Interviewer: The target is a DUF5678 domain-containing protein from the Microgenomates group.

Its sequence is: MLIRVITMKDNTDKLIDKLLSGKAAKKYQGKQVVIIAGKAHILPDNDKASVELVNKLEKKYPKQIPHLLFVPRPETYIL

The starting antibody Fv, numbered sequentially along each chain, is: VH: EVQLVESGGGLVQPGGSLRLSCAASGFTVSLYWIHWVRQAPGKGLEWVAATLPLYSRTTYADSVKGRFTISADTSKNTAYLQMNSLRAEDTAVYYCARSGDKSPNGMLYWGQGTLVTVSS VL: DIQMTQSPSSLSASVGDRVTITCRASQSVSLLLAWYQQKPGKAPKLLIYSATYLGSGVPSRFSGSRSGTDFTLTISSLQPEDFATYYCQQSRSGYTFGQGTKVEIK

Backbone model:
Amino acid sequence: MLIRVITMKDNTDKLIDKLLSGKAAKKYQGKQVVIIAGKAHILPDNDKASVELVNKLEKKYPKQIPHLLFVPRPETYIL
Amino acid sequence: EVQLVESGGGLVQPGGSLRLSCAASGFTVSLYWIHWVRQAPGKGLEWVAATLPLYSRTTYADSVKGRFTISADTSKNTAYLQMNSLRAEDTAVYYCARSGDKSPNGMLYWGQGTLVTVSS
Amino acid sequence: DIQMTQSPSSLSASVGDRVTITCRASQSVSLLLAWYQQKPGKAPKLLIYSATYLGSGVPSRFSGSRSGTDFTLTISSLQPEDFATYYCQQSRSGYTFGQGTKVEIK
Repeated sequence: MLIRVITMKDNTDKLIDKLLSGKAAKKYQGKQVVIIAGKAHILPDNDKASVELVNKLEKKYPKQIPHLLFVPRPETYIL
Repeated sequence: EVQLVESGGGLVQPGGSLRLSCAASGFTVSLYWIHWVRQAPGKGLEWVAATLPLYSRTTYADSVKGRFTISADTSKNTAYLQMNSLRAEDTAVYYCARSGDKSPNGMLYWGQGTLVTVSS
Repeated sequence: DIQMTQSPSSLSASVGDRVTITCRASQSVSLLLAWYQQKPGKAPKLLIYSATYLGSGVPSRFSGSRSGTDFTLTISSLQPEDFATYYCQQSRSGYTFGQGTKVEIK
């Protein structure tokens, strides 16, 4: 349970940094994203489909904590 | 217009229970992170609990785990904070707050607060 | 829980001053940090989310930045309505607030 997940935590923080720093790839911009097991998954615009995807990912990675984000569009960045 | 209105605060003795309500309007409560945040008189903000009902997720501050339960009733568009085994240090104004989107990017909308006083 | 330490606890400043408030996390919170303004008797108001993004309707004199686990809120030219208490809040693990920084009229 306290098995070394330090590498996976580093990947999660790097993903969060990239998604929220204004450097997110276009496909993520303006999207809701779930990060689990060091990978980012775009949530569909349909609530039912989003819940199904998150549930599927939690079943696939039952010991991993999902992290839900909204990725801002670059035009909301303040210079 | 998004609004959150807290209610249910009052005077309660130590060891007692109280249920706070957060009535939401202008949005569907199950689709957003709903938080309870408290502020003791003259003190700073303390996060208490959060729920995202659509995903059946709840989280609690260590100071309230096992005593408080956050929940939501979609049919009433209302979130709740059930507070049990109350202590003097739980005395505070309790705010309900909603995230801006379906993620924890900040607490954009806040209610006016409801006062809970735990005193003999 | 992740601890958030704000400094200073209070400061006095004049209208027009540049004000800087810092917040340090006890461990990495990535960019998951928000800043709030609170005036006496009022609910907090979101100023900055995700460390650097300005909240809706918030004046552009407010800005946020991050260096590692150190976060900064800057008010470029303090206005009369900016005298308030400011809080940072991490959302990486739980939702811990800093203890607050009171900005007072000099």

Designer: Every structure and outcome here is a computed prediction, and none is a laboratory measurement.

Interviewer: Take VL L31->N and VL Y49->D. L31 rests against target D17, L20 and S21, while Y49 grazes P72 and T76. Do these mutations leave the target bound more firmly than the starting baseline does?

Designer: No, far less firmly, by prediction. No reliable binding arrangement emerges, so the new contacts are unknown. Losing nonpolar surface may hurt, but neither mutation can be singled out.

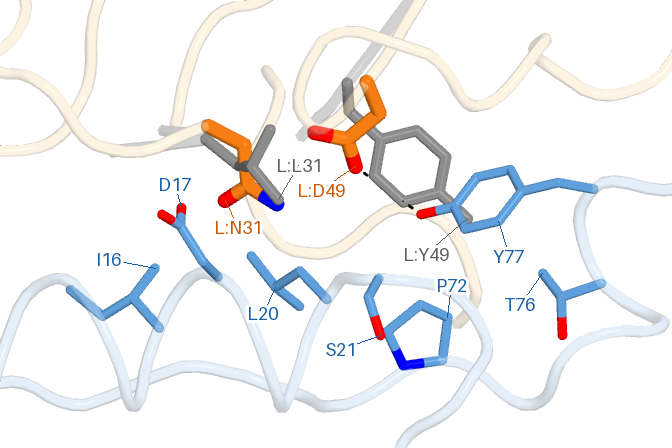
VL L31->N and Y49->D near target D17, L20, S21, P72 and T76, with old side chains gray, new ones orange and target residues blue. In every panel, a dashed line is a polar contact in that particular model; the text follows the consensus of the predictions, so the two can differ.

Interviewer: Do VH L31->K and VH P104->L undermine what the baseline does well? The leucine only brushes target D47, and the proline brushes L68.

Designer: No, the prediction improves, and this becomes the baseline. VH K31 packs against target D47 and forms a salt bridge, while VH K102 gives up its own bridge to that residue. VH L104 makes no lasting contact. Lysine may be better placed at position 31 to meet the acid, though the mutations arrive together.

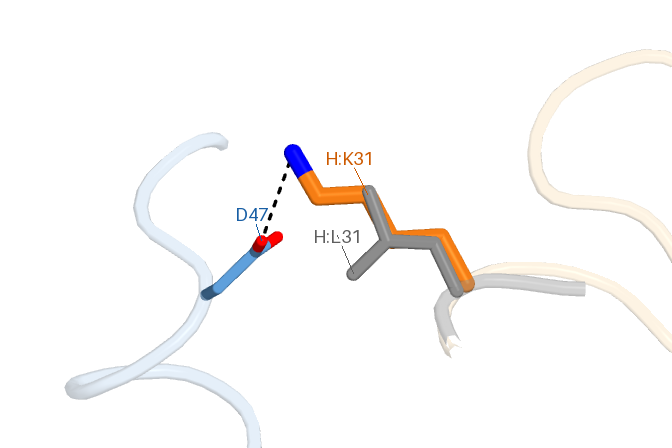
VH L31->K beside target D47.

Interviewer: In CDR-H2, VH L54 lies against target D47 and V51, and VH Y55 against S50, V51, V54 and L68. With L54->F and Y55->I, is the design a tighter or looser binder?

Designer: Much looser, as modelled. VH F54 keeps only target V51, and VH I55 only V54 and L68. Isoleucine probably cannot span the patch that the tyrosine ring covers, and phenylalanine may fit poorly beside it.

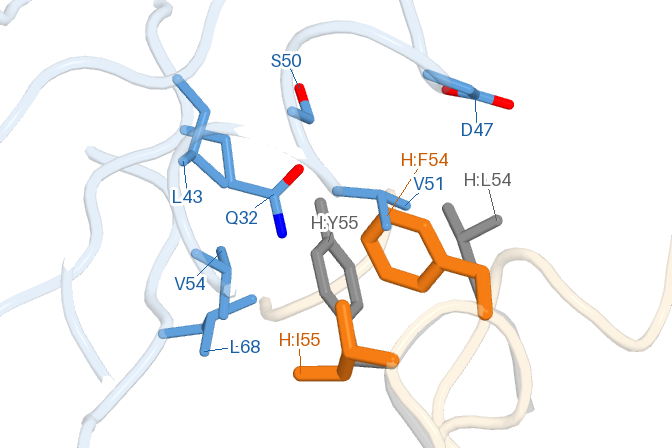
VH Y55->I and L54->F near target D47, S50, V51, V54 and L68.

Interviewer: VH R57 forms a salt bridge with target E58 and leans on P66, while VH S103 skims Q32 and F70. Do R57->Q and S103->T do anything to binding?

Designer: Not really, they are predicted to be neutral, so the baseline stays. VH Q57 hydrogen-bonds to target E58, and VH T103 has no stable contact. The charge at position 57 seems dispensable.

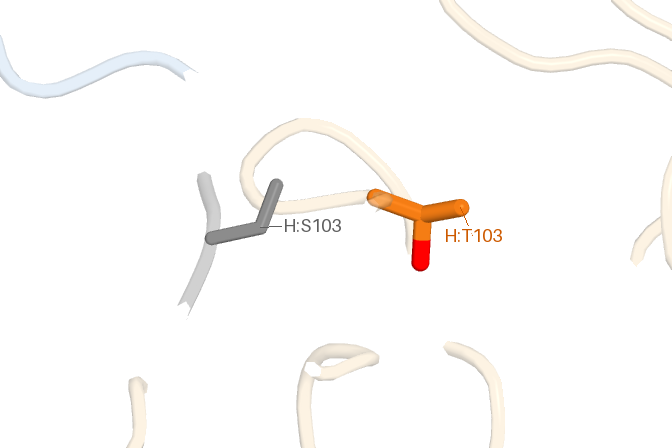
VH S103->T, with the old binder laid onto the new pose and no target residue close enough to draw.

Interviewer: Now pair VH L54->F with VH Y55->F, where the old residues cover target D47, S50, V51, V54 and L68. Is the hold any firmer?

Designer: No, it is expected to be less firm. Both rings touch the same target residues as their predecessors, so the contacts don't explain the drop. The extra bulk at 54 or the missing hydroxyl at 55 could matter.

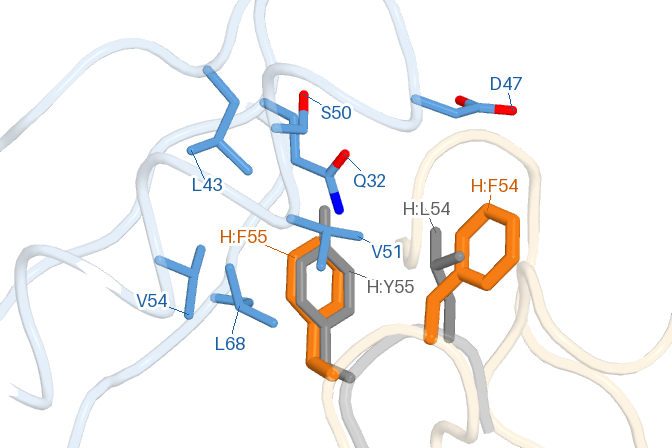
VH Y55->F and L54->F near target D47, S50, V51, V54 and L68.

Interviewer: Do VH L54->F, VL S30->L and VL T52->I undermine the baseline? L54 touches target D47 and V51. S30 hydrogen-bonds to D17 and the D13 backbone, and packs against D13 and I16. T52 touches Y77 and pairs backbones with I78.

Designer: Yes, severely, in the prediction, which finds no dependable placement for the binder. Leucine at VL 30 may crowd the target helix, but the other mutations could share the blame.

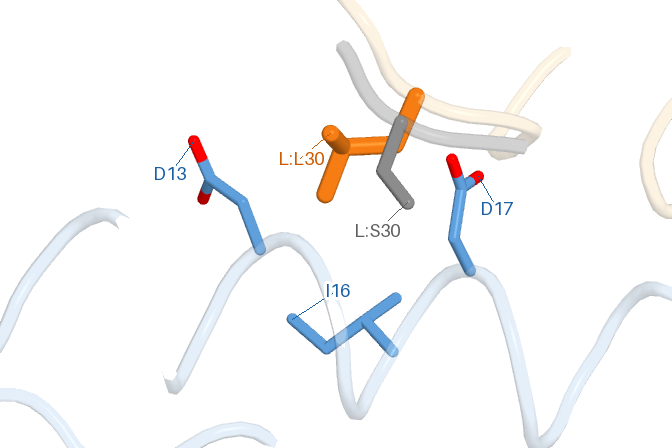
VL S30->L beside target D13, I16 and D17.

Interviewer: What about VH K31->F and VH Y55->D? The lysine bridges to target D47, and the tyrosine covers S50, V51, V54 and L68. Tighter or looser?

Designer: Far looser, by prediction, and the complex is too uncertain to read contacts from. Phenylalanine cannot form the salt bridge, and aspartate would face a largely hydrophobic patch. Either could be costly.

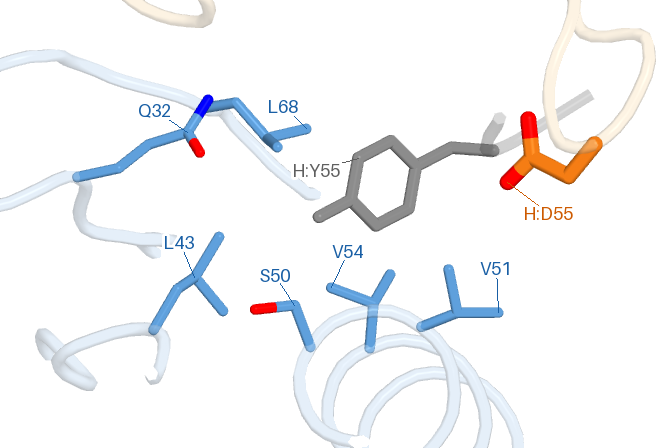
VH Y55->D, overlaid on the earlier design's pose, near target S50, V51, V54 and L68.

Interviewer: Does combining VH R57->Q with VL T52->I change binding? R57 contacts target E58 and P66, and T52 contacts Y77 and the I78 backbone.

Designer: Hardly, as modelled, and neither is kept. VH Q57 again hydrogen-bonds to target E58. VL I52 shifts to target S21, and VL L54 loses I78. That suggests the grip on the target's tail is not essential.

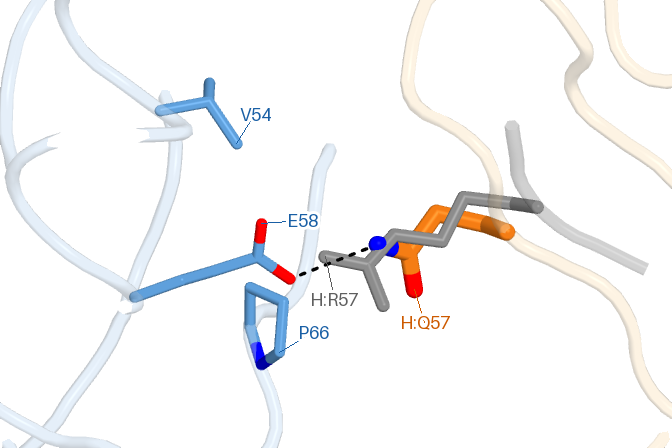
VH R57->Q near target V54, E58 and P66.

Interviewer: Would VH R57->L and VL L54->N hold the target more firmly? The arginine meets target E58 and P66, and the leucine sits against I78.

Designer: No, just as firmly in the prediction, so the baseline stands. VH L57 only grazes target E58, P66 and L68, and VL N54 makes no steady contact. Even a hydrogen bond to E58 appears optional.

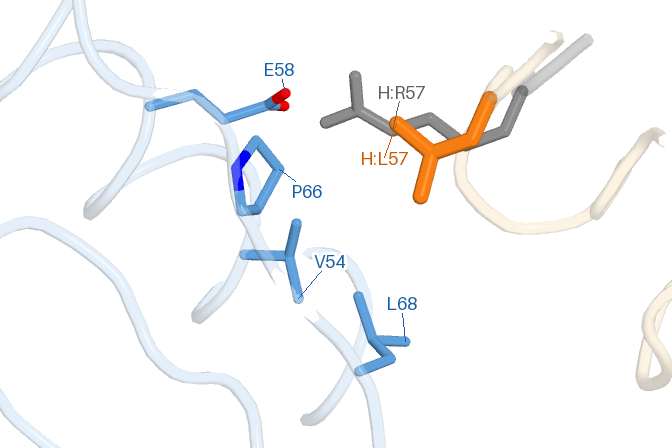
VH R57->L near target V54, E58, P66 and L68.

Interviewer: Consider VH G106->A, VL S30->A and VL R92->Y. G106 has no stable contact, S30 hydrogen-bonds to target D13 and D17 and touches I16, and R92 bridges to D13 and touches I16. Do they undermine the baseline?

Designer: No, they are predicted to build on it, and all carry forward. VL Y92 hydrogen-bonds to target K9 and D13 and packs against them and H67. VL A30 still touches target D13 and I16. VH A106 makes no steady contact, but nearby VH L104 gains target Q32 and L69, and VH N105 bonds to the L68 backbone. Tyrosine's broad ring and hydroxyl plausibly suit this mixed surface, though the credit cannot be divided.

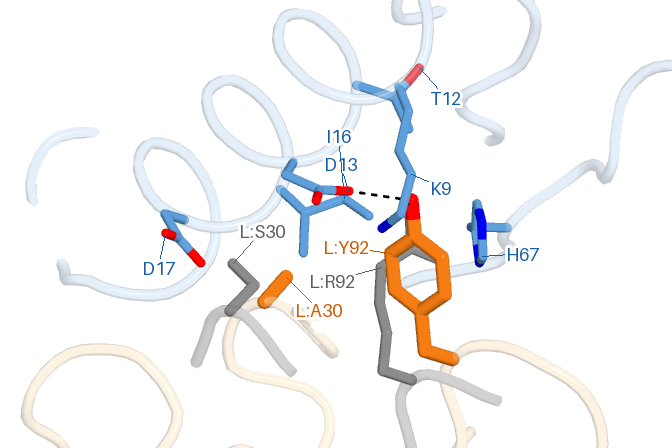
VL R92->Y and S30->A near target K9, D13, I16, D17 and H67.

Interviewer: Next come VL L31->F, S56->G and Y92->T. L31 packs against target D17, L20 and S21, S56 brushes L79, and Y92 engages K9, D13 and H67. Is this tighter or looser?

Designer: Much looser, as computed. VL T92 merely grazes target H67, VL F31 loses S21, and VL G56 has no lasting contact. Threonine is probably too short to replace the tyrosine, although the new ring at 31 may also cost something.

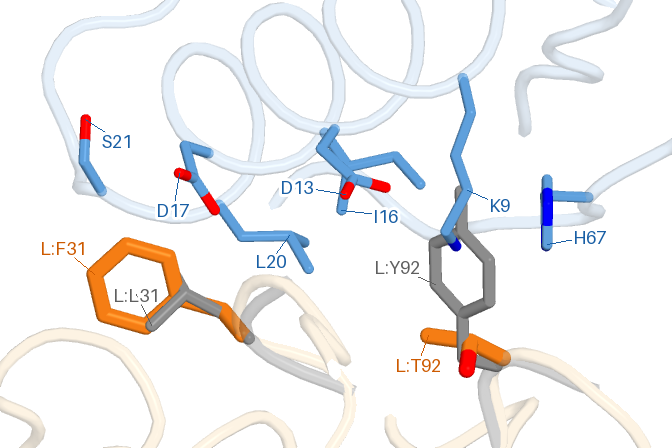
VL L31->F and Y92->T near target K9, D13, D17, L20, S21 and H67.

Interviewer: Do VH L54->F and VL L31->E affect binding? The VH leucine touches target D47 and V51, and the VL leucine D17, L20 and S21.

Designer: Yes, they weaken predicted binding. VH F54 keeps the same partners, but VL E31 loses target L20 and S21 and brings its negative charge close to D17. VL Y92 also loses its hydrogen bond to target K9. Repulsion is a plausible cause, though every design with VH F54 has fared worse too.

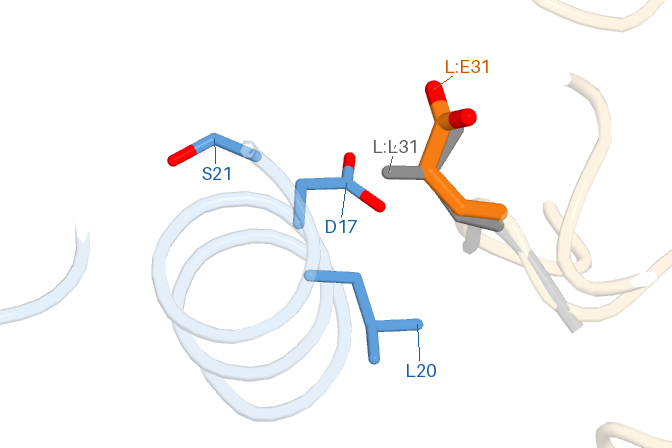
VL L31->E beside target D17, L20 and S21.

Interviewer: Is the target held more firmly with VH D101->L, VL L31->W and VL G55->E? D101 skims target Q32 and F70, L31 lies on D17, L20 and S21, and G55 has no steady partner.

Designer: No, far less firmly, in the prediction. VL W31 hydrogen-bonds to target D17 and keeps L20 but loses S21, while the other positions stay marginal. The contacts hardly explain so large a drop. A bulky ring may fit poorly, or replacing the glycine may strain its loop.

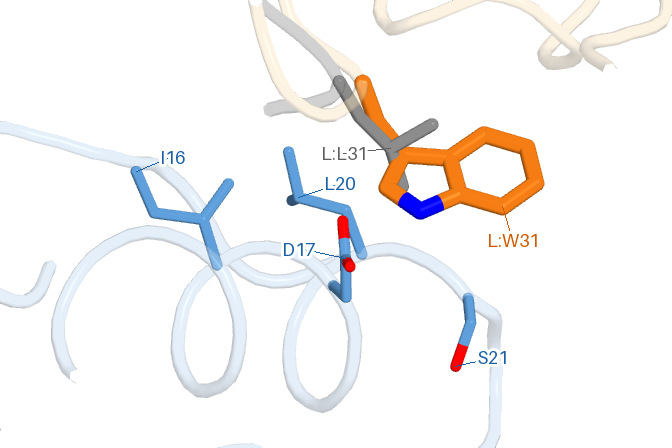
VL L31->W near target I16, D17, L20 and S21.

Interviewer: Do VH D101->G, VL S50->P and VL G55->S undermine the baseline? D101 grazes target Q32 and F70, S50 grazes L20, and G55 makes no stable contact.

Designer: Yes, the predicted binding suffers. VL P50 packs against target L20, and the other new residues make no steady contact. Elsewhere, VH L104 loses target Q32 and L69, and VH R57 loses P66. Glycine and proline alter backbone flexibility, so the loops may have shifted.

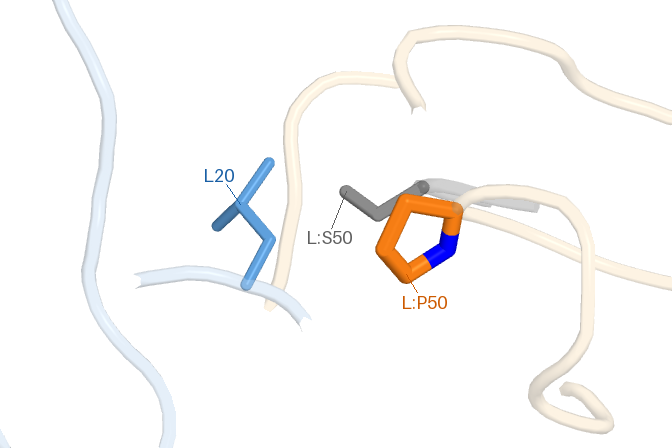
VL S50->P beside target L20.

Interviewer: With VH L52->H and VH R57->M, is the binder tighter or looser? L52 brushes target L68, while R57 bridges to E58 and rests on P66.

Designer: Tighter, by prediction, making this the baseline. VH M57 packs against target P66 and L68, while VH H52 still only brushes L68. VH W33 and L104 also gain target L68, though L104 loses Q32 and F70, and VH Y55 hydrogen-bonds to S50. Flexible methionine may settle into this hydrophobic patch where leucine did not, but the histidine could contribute.

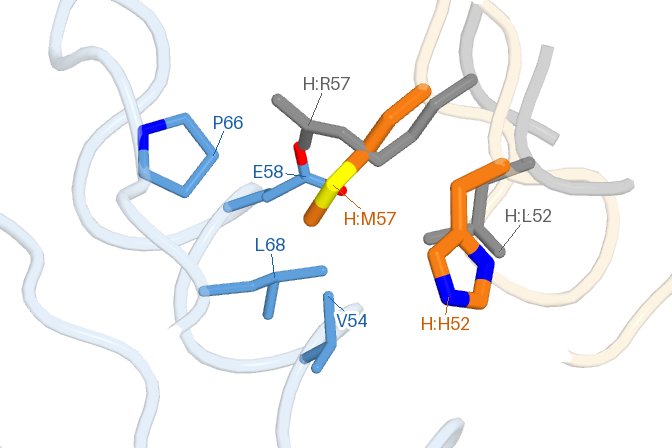
VH R57->M and L52->H near target V54, E58, P66 and L68.

Interviewer: VH K102 packs against target F70. VL Y53 hydrogen-bonds to the backbone of target L20 and G22 and touches L20 and P72. Do K102->Q and Y53->I do anything to binding?

Designer: Not really, the prediction is about level, and neither is kept. VH Q102 retains target F70, while VL I53 packs against P72, T76 and Y77. The added packing may offset the lost hydrogen bonds.

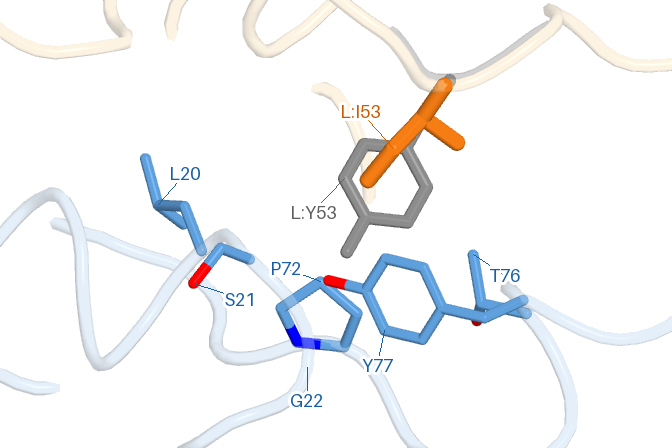
VL Y53->I near target L20, G22, P72, T76 and Y77.

Interviewer: Do VH M57->W and VL L31->R give a firmer hold? M57 lies on target P66 and L68, and L31 on D17 and L20, with a backbone hydrogen bond to D17.

Designer: No, an equally firm one, as modelled, so the baseline remains. VH W57 adds target V54 and a hydrogen bond to E58, but VH W33 and Y55 lose L68, so the changes may cancel. VL R31 keeps the leucine's contacts, perhaps because its flexible chain can pack similarly.

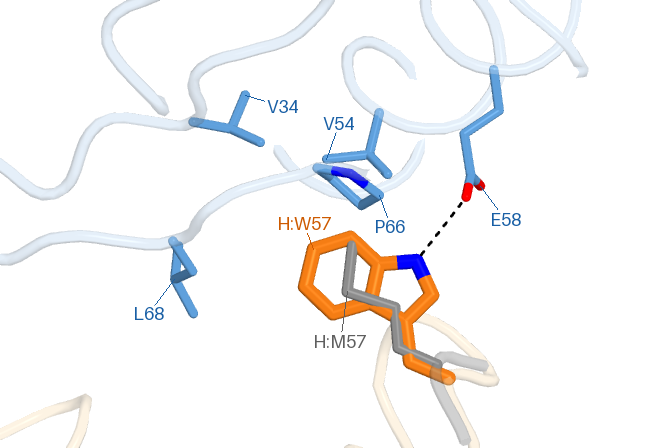
VH M57->W near target V54, E58, P66 and L68.

Interviewer: Which design is best overall?

Designer: The one carrying VH L31->K, L52->H, R57->M, P104->L and G106->A, with VL S30->A and R92->Y. Its predicted binding is far better than the start's, and its interface is modelled with confidence.

Its sequence is: VH: EVQLVESGGGLVQPGGSLRLSCAASGFTVSKYWIHWVRQAPGKGLEWVAATHPLYSMTTYADSVKGRFTISADTSKNTAYLQMNSLRAEDTAVYYCARSGDKSLNAMLYWGQGTLVTVSS VL: DIQMTQSPSSLSASVGDRVTITCRASQSVALLLAWYQQKPGKAPKLLIYSATYLGSGVPSRFSGSRSGTDFTLTISSLQPEDFATYYCQQSYSGYTFGQGTKVEIK

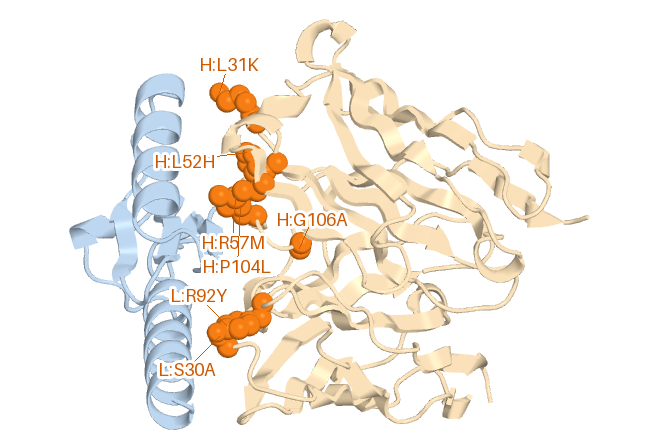
The whole final complex, with the target pale blue, the binder pale orange and side chains that differ from the start as orange spheres.

Interviewer: What does this target want from a binder?

Designer: The predictions favor hydrophobic cover around target L68, supplied by VH W33, Y55, M57 and L104, with VH N105 bonding to its backbone. They favor leucine at VH 54 and tyrosine at VH 55 against the helix bearing target V51, and lysine at VH 31 opposite D47. VH 57 tolerates varied side chains and needs no charge.

Along target K9 to L20, they favor tyrosine at VL 92, a small residue at VL 30, and leucines at VL 31 and 32, although arginine is tolerated at 31. VL S28 bonds to target D13, and VL R66 pairs with D17.

Because these mutations came in groups, the cautions are inferences. The predictions argue against phenylalanine at VH 54, replacing the tyrosines at VH 55 or VL 92, and putting asparagine, a bulky ring or an acid at VL 31 beside target D17.